Q: The target is an immunity protein 63 domain-containing protein from Lactiplantibacillus, possibly just one domain of it, and the binder is a nanobody.

Target sequence: MFKLSTEDLKIYILERVSRLGNINIKEYNFLENKHGSEDGFYIYSDGQRYHFVYSERGTENKHNVTDNLFEIAYWVISSITDTLAIRYVRTRVLPNQSQRKIIFDKKLSLLSIVGENYKKAGEIEISEILKTSPL

Starting nanobody: QVQLQESGGGLVQAGGSLRLSCAASGSILSKSSAGWYRQAPGKQRELVAAITRSDYIEYANSVKGRFTISRDNAANTVYLQMNSLKPEDTAVYYCNVVILKSSDEINIYWGQGTQVTVSS

Predicted starting complex, target first:
């Protein structure tokens, strides 16, 4: 039940993000910390749980909480790899239904670069998506 | 500029033990997270063990129970005790330290690596 401070949480997650290359997280809509009116994601630790928050116009639209370090790291890394996978498709393939498979495959490739456990988490998440929205 | 120097690698028979050391220049370790990574030929570099500034420790599943990471902030050194070594542990082992530069930026420093070879 050991919990990282906000600073150690950021060090942990940013190191994993750096495995994807030279990533500036502000370009992926992440904020340095909570701001009143800015749109974006941010993370913090309250000493007991980890928080992943999206705020829009000063209002929290999404607030995920976990006591699991891997889970909050996955939420951040998943958000970044989603963006990278979508950009990959935009530059290489025609818009059509097969895009989703290519995006999913690219995302899993990116998650594998971060770590095998991140790839496995991505496989589970994609499997759940496909149960309700088949290719 | 932060300098890291690994030592303690070498050739060992399966079942044996090695202790790796990573000496950092300056007094930066108390402000850093540190880790050991390894890279076998033809494979990606993978995390072996990491330790945060507040001593939260993480291990790769493949080394749990066999390897122990520790640090000595007074000696500015990180250690990896490797027991029950297997041929699959053969790799170049690298240490790193990670320092928060700002609230959303880090600096990562790497050592040169030390070869560990485990013979059957």
């Amino acid at each position: 039940m050991f919990k990282l401070s906000t600073e150690d949480l950021k060090i942990y997650i940013l190191e994993r993000v750096s495995r994807l290359g030279n990533i500036n997280i502000k370009e992926y809509n992440f904020l340095e910390n909570k701001h009143g009116s800015e749109d974006g994601f941010y993370i913090y630790s309250d000493g007991q749980r980890y928080h992943f928050v999206y705020s829009e116009r000063g209002t929290e639209n999404k607030h995920n909480v976990t006591d699991n370090l891997f889970e909050i790291a996955y939420w951040v890394i998943s958000s970044i790899t989603d963006t990278l996978a979508i950009r990959y498709v935009r530059t290489r393939v025609l818009p059509n239904q097969s895009q989703r498979k290519i995006i999913f495959d690219k995302k899993l490739s990116l998650l594998s670069i971060v770590g095998e456990n991140y790839k496995k988490a991505g496989e589970i998440e994609i499997s759940e998506i496909l149960k309700t929205s088949p290719l | 500029q932060v300098q890291l120097q690994e030592s303690g690698g070498g050739l060992v028979q399966a079942g044996g033990s090695l202790r790796l050391s990573c000496a950092a220049s300056g007094s930066i370790l108390s402000k850093s997270s540190a880790g050991w990574y390894r890279q076998a030929p033809g494979k990606q570099r993978e995390l072996v063990a990491a330790i945060t500034r507040s001593d939260y420790i993480e291990y790769a599943n493949s080394v749990k129970g066999r390897f122990t990471i520790s640090r000595d902030n007074a000696a500015n050194t990180v250690y990896l005790q490797m027991n029950s070594l297997k041929p699959e542990d053969t790799a170049v082992y690298y240490c790193n330290v990670v320092i928060l530069k700002s609230s959303d930026e880090i600096n990562i420093y790497w050592g040169q690596g030390t070869q560990v070879t485990v013979s059957s």

How does this design sit on the target?

A: All structures and binding effects here are predicted by computation, not measured. Numbering runs sequentially along each chain, without an antibody scheme.

The nanobody lies against a helix near the target's N-terminus. In its CDR3, Val98, Leu100 and Ile106 together cover the target's Glu7, Ile11, Leu14 and Glu15. In CDR2, Arg53 forms salt bridges with the target's Glu7 and Asp8, and Glu58 forms one with Arg16. Framework residue Tyr37 hydrogen-bonds to the target's Glu15.

Q: Each candidate is compared with the parent sequence, the best design so far. What does Ile108Val do, in CDR3, where the isoleucine just grazes the target's Glu15 and Ser18?

A: It is predicted to impair binding. Valine brushes only Ser18, while the binder's Tyr37 gains contact with the target's Arg19, and Arg53 with Glu7. These small shifts offer no clear explanation, and Ile108 stays.

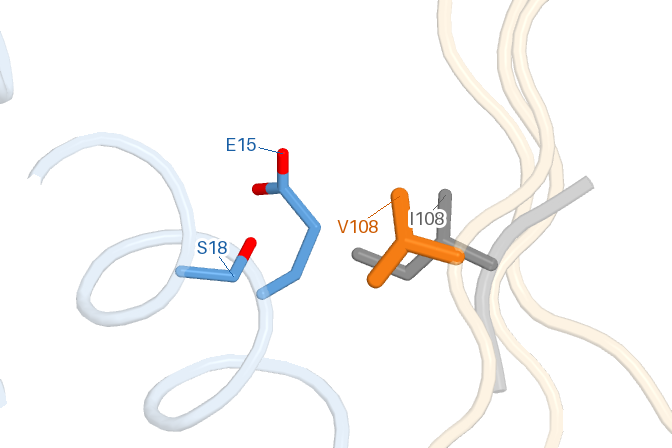
Ile108Val near the target's Glu15 and Ser18, with the old side chain gray, the new one orange and target residues blue. The close-ups each come from a single predicted structure, whose polar contacts are dashed; the discussion ignores those that don't recur across predictions.

Q: Ser54, in CDR2, rests against the target's Phe2 and hydrogen-bonds to Asp8. What about Ser54Lys?

A: Predicted affinity is far lower, and the nanobody can no longer be placed reliably. Lysine might seem a good partner for Asp8, but it is probably too long for a spot where a small hydroxyl already reaches. The serine is kept.

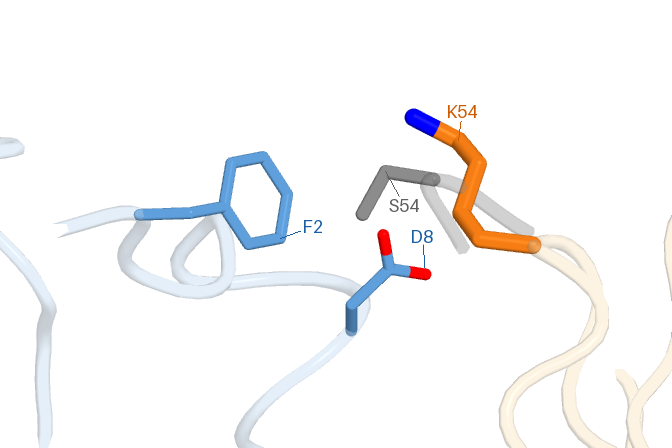
Ser54Lys beside the target's Phe2 and Asp8.

Q: Tyr56, also in CDR2, lies against the target's Phe2, Leu4 and Leu69. How does Tyr56Lys fare?

A: This candidate is expected to be a much weaker binder, and its position on the target is uncertain. Those target residues form a hydrophobic patch, which likely suits a broad ring better than a flexible, charged chain. The parent sequence is unchanged.

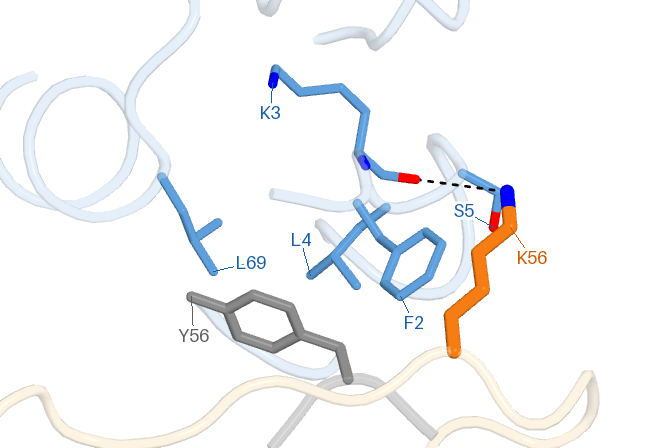
Ser­ving as the backdrop to Tyr56Lys are the target's Phe2, Leu4 and Leu69.

Q: In CDR1, Ser33 makes only faint contact with the target's Ile11. What happens with Ser33Met?

A: The modelled interaction gets stronger. Methionine reaches across the target's Ile11, Tyr12 and Glu15, and the binder's Arg53 adds contact with Glu7. The long, nonpolar side chain seems to fill space along the helix that serine leaves empty. Met33 joins the parent sequence.

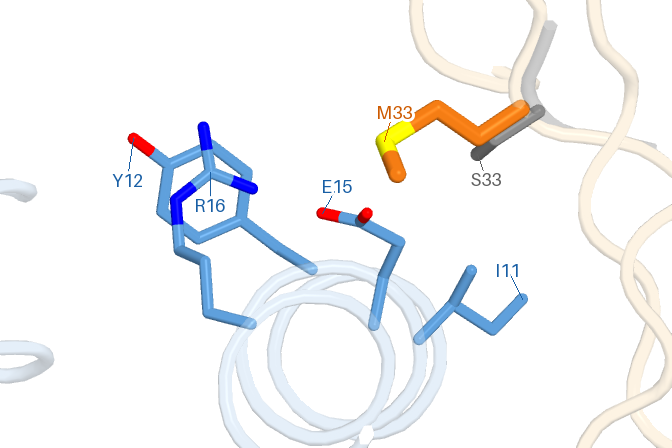
Ser33Met with the target's Ile11, Tyr12, Glu15 and Arg16.

Q: Val98, in CDR3, sits against the target's Ile11 and Glu15. What does Val98Ile do?

A: It is predicted to impair binding severely. Isoleucine touches the same residues, but the binder's Met33 loses contact with Glu15. The extra carbon may crowd a snug site, although the contacts alone hardly account for so large an effect. Val98 remains.

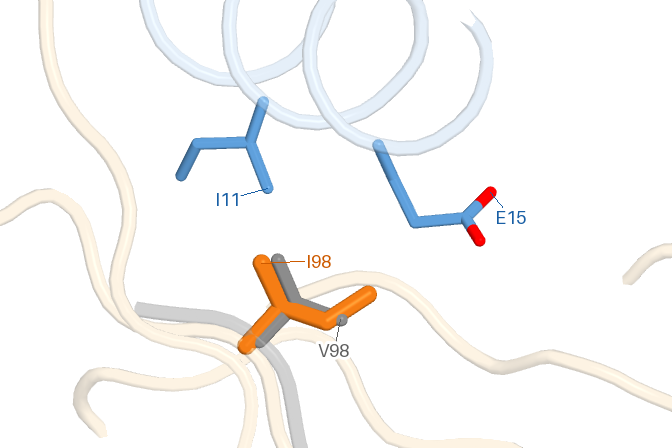
Val98Ile against the target's Ile11 and Glu15.

Q: What about Tyr56Lys with Met33 present? The tyrosine still covers the target's Phe2, Leu4 and Leu69.

A: Predicted affinity is again far lower. Lysine merely skims Phe2 and loses Leu4 and Leu69, while the binder's Met33 slips off Glu15. Leaving the hydrophobic patch uncovered is the likely cost, and the mutation is dropped.

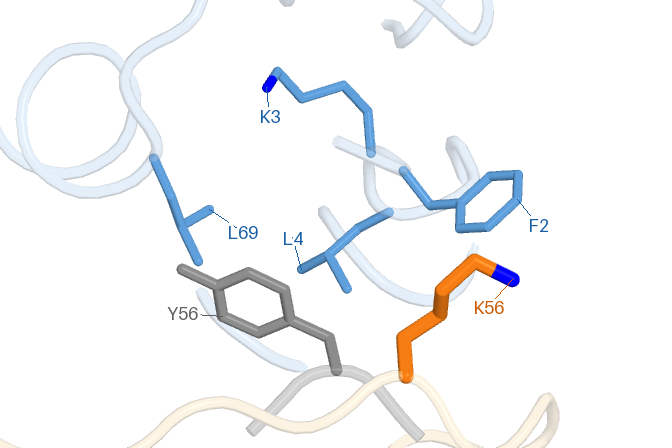
Tyr56Lys in the Met33 background, near the target's Phe2, Leu4 and Leu69.

Q: How does Val98His fare, replacing the valine that meets the target's Ile11 and Glu15?

A: The modelled interaction gets much weaker, with no dependable binding geometry. Histidine is both bulkier and more polar than valine, so it plausibly fits poorly against Ile11. The parent sequence keeps valine.

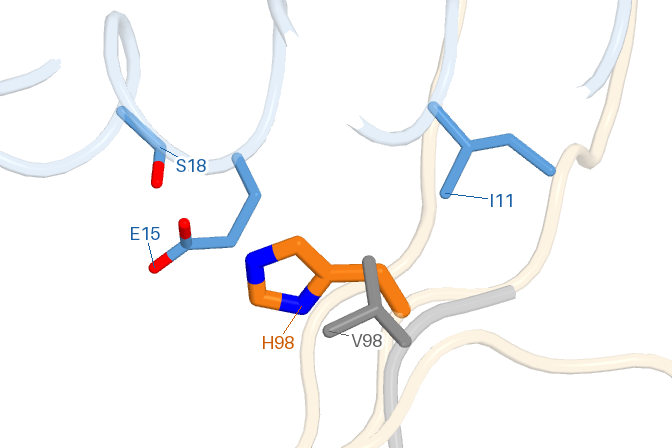
Val98His with the target's Ile11, Glu15 and Ser18.

Q: What does Ser54Leu do, given serine's contact with the target's Phe2 and its hydrogen bond to Asp8?

A: It is expected to make a far weaker binder. Leucine still touches Phe2 but cannot hydrogen-bond to Asp8, and the neighbouring Arg53 loses contact with the target's Ile11. Together with the lysine result, this suggests that the position needs a small side chain, perhaps specifically a hydroxyl. Ser54 stays.

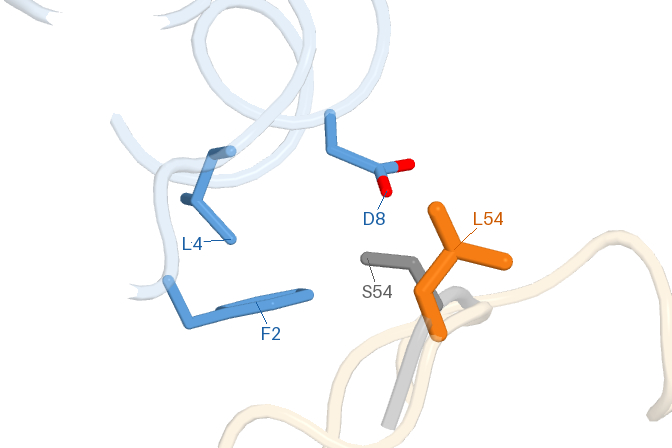
Ser54Leu beside the target's Phe2, Leu4 and Asp8.

Q: Met33 spans the target's Ile11, Tyr12 and Glu15. What happens with Met33Asn?

A: Predicted affinity is lower. Asparagine keeps Ile11 but gives up Tyr12 and Glu15. Like the original serine, it is short and polar, which supports the idea that reach and nonpolar surface matter here. Methionine is retained.

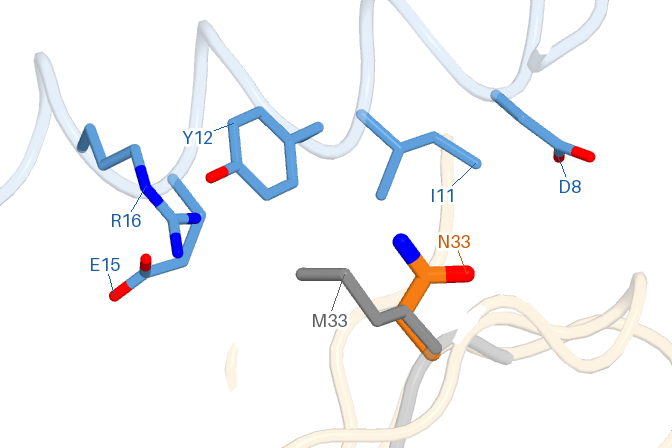
Met33Asn among the target's Asp8, Ile11, Tyr12, Glu15 and Arg16.

Q: And Val98Leu, at the CDR3 position facing the target's Ile11 and Glu15?

A: Binding is predicted to be greatly impaired, and no trustworthy arrangement of the complex emerges. Leucine is hydrophobic like valine, so polarity cannot be the whole story. Isoleucine, histidine and leucine are all larger than valine, which points to limited room. Val98 is kept.

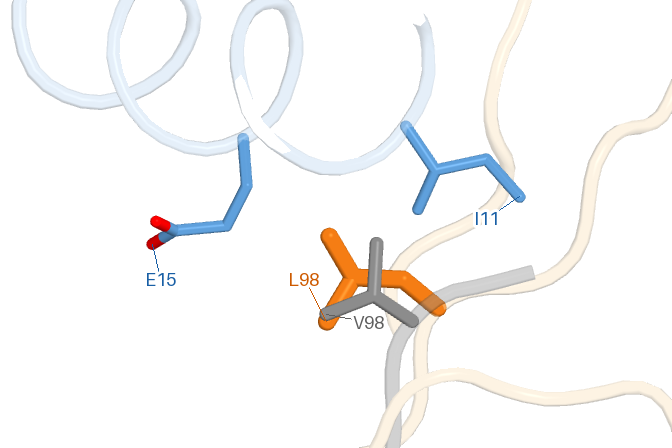
Val98Leu against the target's Ile11 and Glu15.

Q: In the parent sequence, Asp104 in CDR3 lightly touches the target's Leu14 and Ile25. What does Asp104Asn do?

A: This candidate is expected to be a stronger binder. Asparagine hydrogen-bonds to the target's Lys10 and to the backbone of Phe30 and Leu31, and it nestles against Phe30 and Glu32. In the starting design, the aspartate lay close to Glu32, another negative charge. A neutral amide probably avoids that repulsion, and it can donate hydrogen bonds as well as accept them. Asn104 is carried forward alongside Met33.

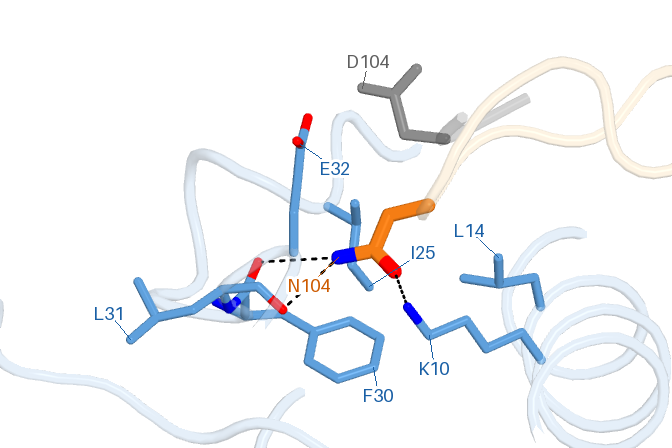
Asp104Asn with the target's Lys10, Leu14, Ile25, Phe30, Leu31 and Glu32.

Q: Thr52, in CDR2, leans on the target's Leu4. How does Thr52Phe fare?

A: The modelled interaction gets weaker. The ring meets the target's Asp8 and Tyr12 instead of Leu4. Meanwhile the binder's Met33 loses Tyr12 and Glu15, and Arg53 loses Ile11. Phenylalanine appears to make its contacts by displacing its neighbours, so Thr52 stays.

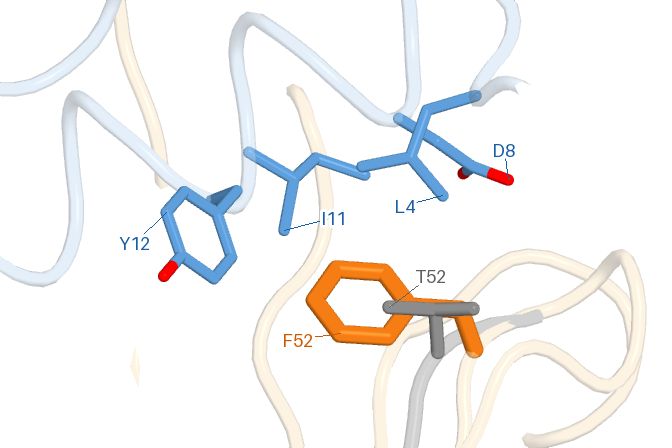
Thr52Phe with the target's Leu4, Asp8, Ile11 and Tyr12.

Q: Glu58, in CDR2, touches and hydrogen-bonds to the target's Tyr12 and forms a salt bridge with Arg16. What about Glu58Leu?

A: Predicted affinity falls sharply, and the nanobody shifts on the target. Leucine lands on Leu4 and Leu69. The binder's Met33 trades Tyr12 and Glu15 for Asp8, Tyr37 loses its hydrogen bond to Glu15, and framework Gln44 now reaches the target's Ser112 and Gly115. The glutamate's polar bonds probably help fix the nanobody's orientation, and leucine can make none of them. Glu58 remains.

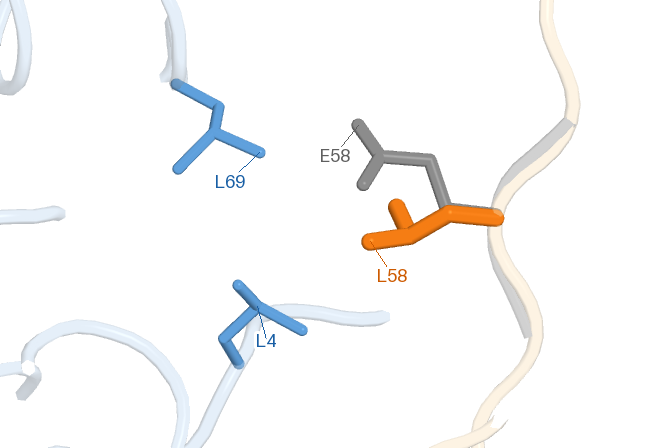
Glu58Leu near the target's Leu4 and Leu69, with the old binder laid onto the new pose.

Q: Ile106, in CDR3, lies across the target's Leu14 and Glu15. What happens with Ile106Gly?

A: It is expected to be a much weaker binder, with no convincing placement on the target. Glycine has no side chain to cover Leu14 and may also make the loop more flexible; either could contribute. The parent sequence keeps Ile106.

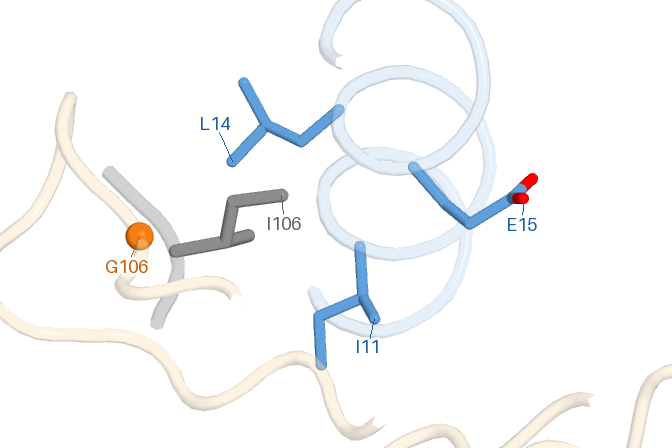
Ile106Gly with the target's Ile11, Leu14 and Glu15.

Q: In the current parent sequence, Tyr56 contacts the target's Leu4 and Leu69. What does Tyr56Val do?

A: It is predicted to impair binding. Valine holds on to Leu4 but loses Leu69, and the binder's Glu58 sits less snugly against Tyr12. Valine suits the patch chemically but seems too short to span it, so the tyrosine stays.

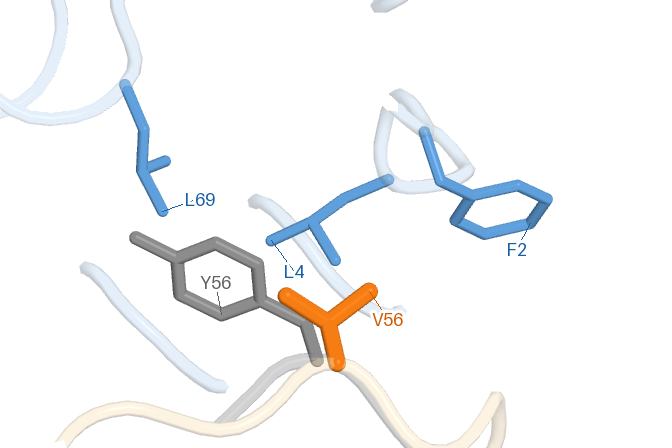
Tyr56Val near the target's Phe2, Leu4 and Leu69.

Q: Which design is best overall?

A: Ser33Met + Asp104Asn. Its predicted affinity is far higher than the starting design's, and its interface is modelled with confidence.

Final nanobody: QVQLQESGGGLVQAGGSLRLSCAASGSILSKSMAGWYRQAPGKQRELVAAITRSDYIEYANSVKGRFTISRDNAANTVYLQMNSLKPEDTAVYYCNVVILKSSNEINIYWGQGTQVTVSS

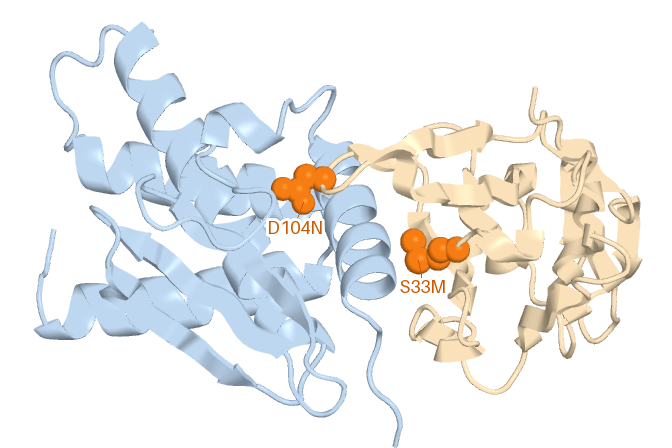
The whole final complex, with the target pale blue, the binder pale orange and the side chains of Met33 and Asn104 as orange spheres.

Q: What does this target want from a binder?

A: The predictions favor close-fitting nonpolar cover for the target's helix around Ile11, Tyr12, Leu14 and Glu15. On the binder, that means a long methionine at 33, a compact valine at 98 and an isoleucine at 106, with isoleucine also preferred to valine at 108. A broad aromatic residue at 56 suits the target's Leu4 and Leu69.

Around this core, they favor matched polar groups: Glu58 for the target's Tyr12 and Arg16, and a neutral amide at 104 for Lys10 and the backbone of Phe30 and Leu31. The binder's Arg53, Tyr37, Leu100 and Ser103 also contribute contacts, but no candidate tests them.

They disfavor extra bulk at binder positions 52, 54 and 98, although Ser54 itself makes no notable contact in the final model. They also argue against short polar residues at 33, lysine or a small side chain at 56, removing the side chain at 106, losing the carboxylate at 58, and placing a negative charge near the target's Glu32.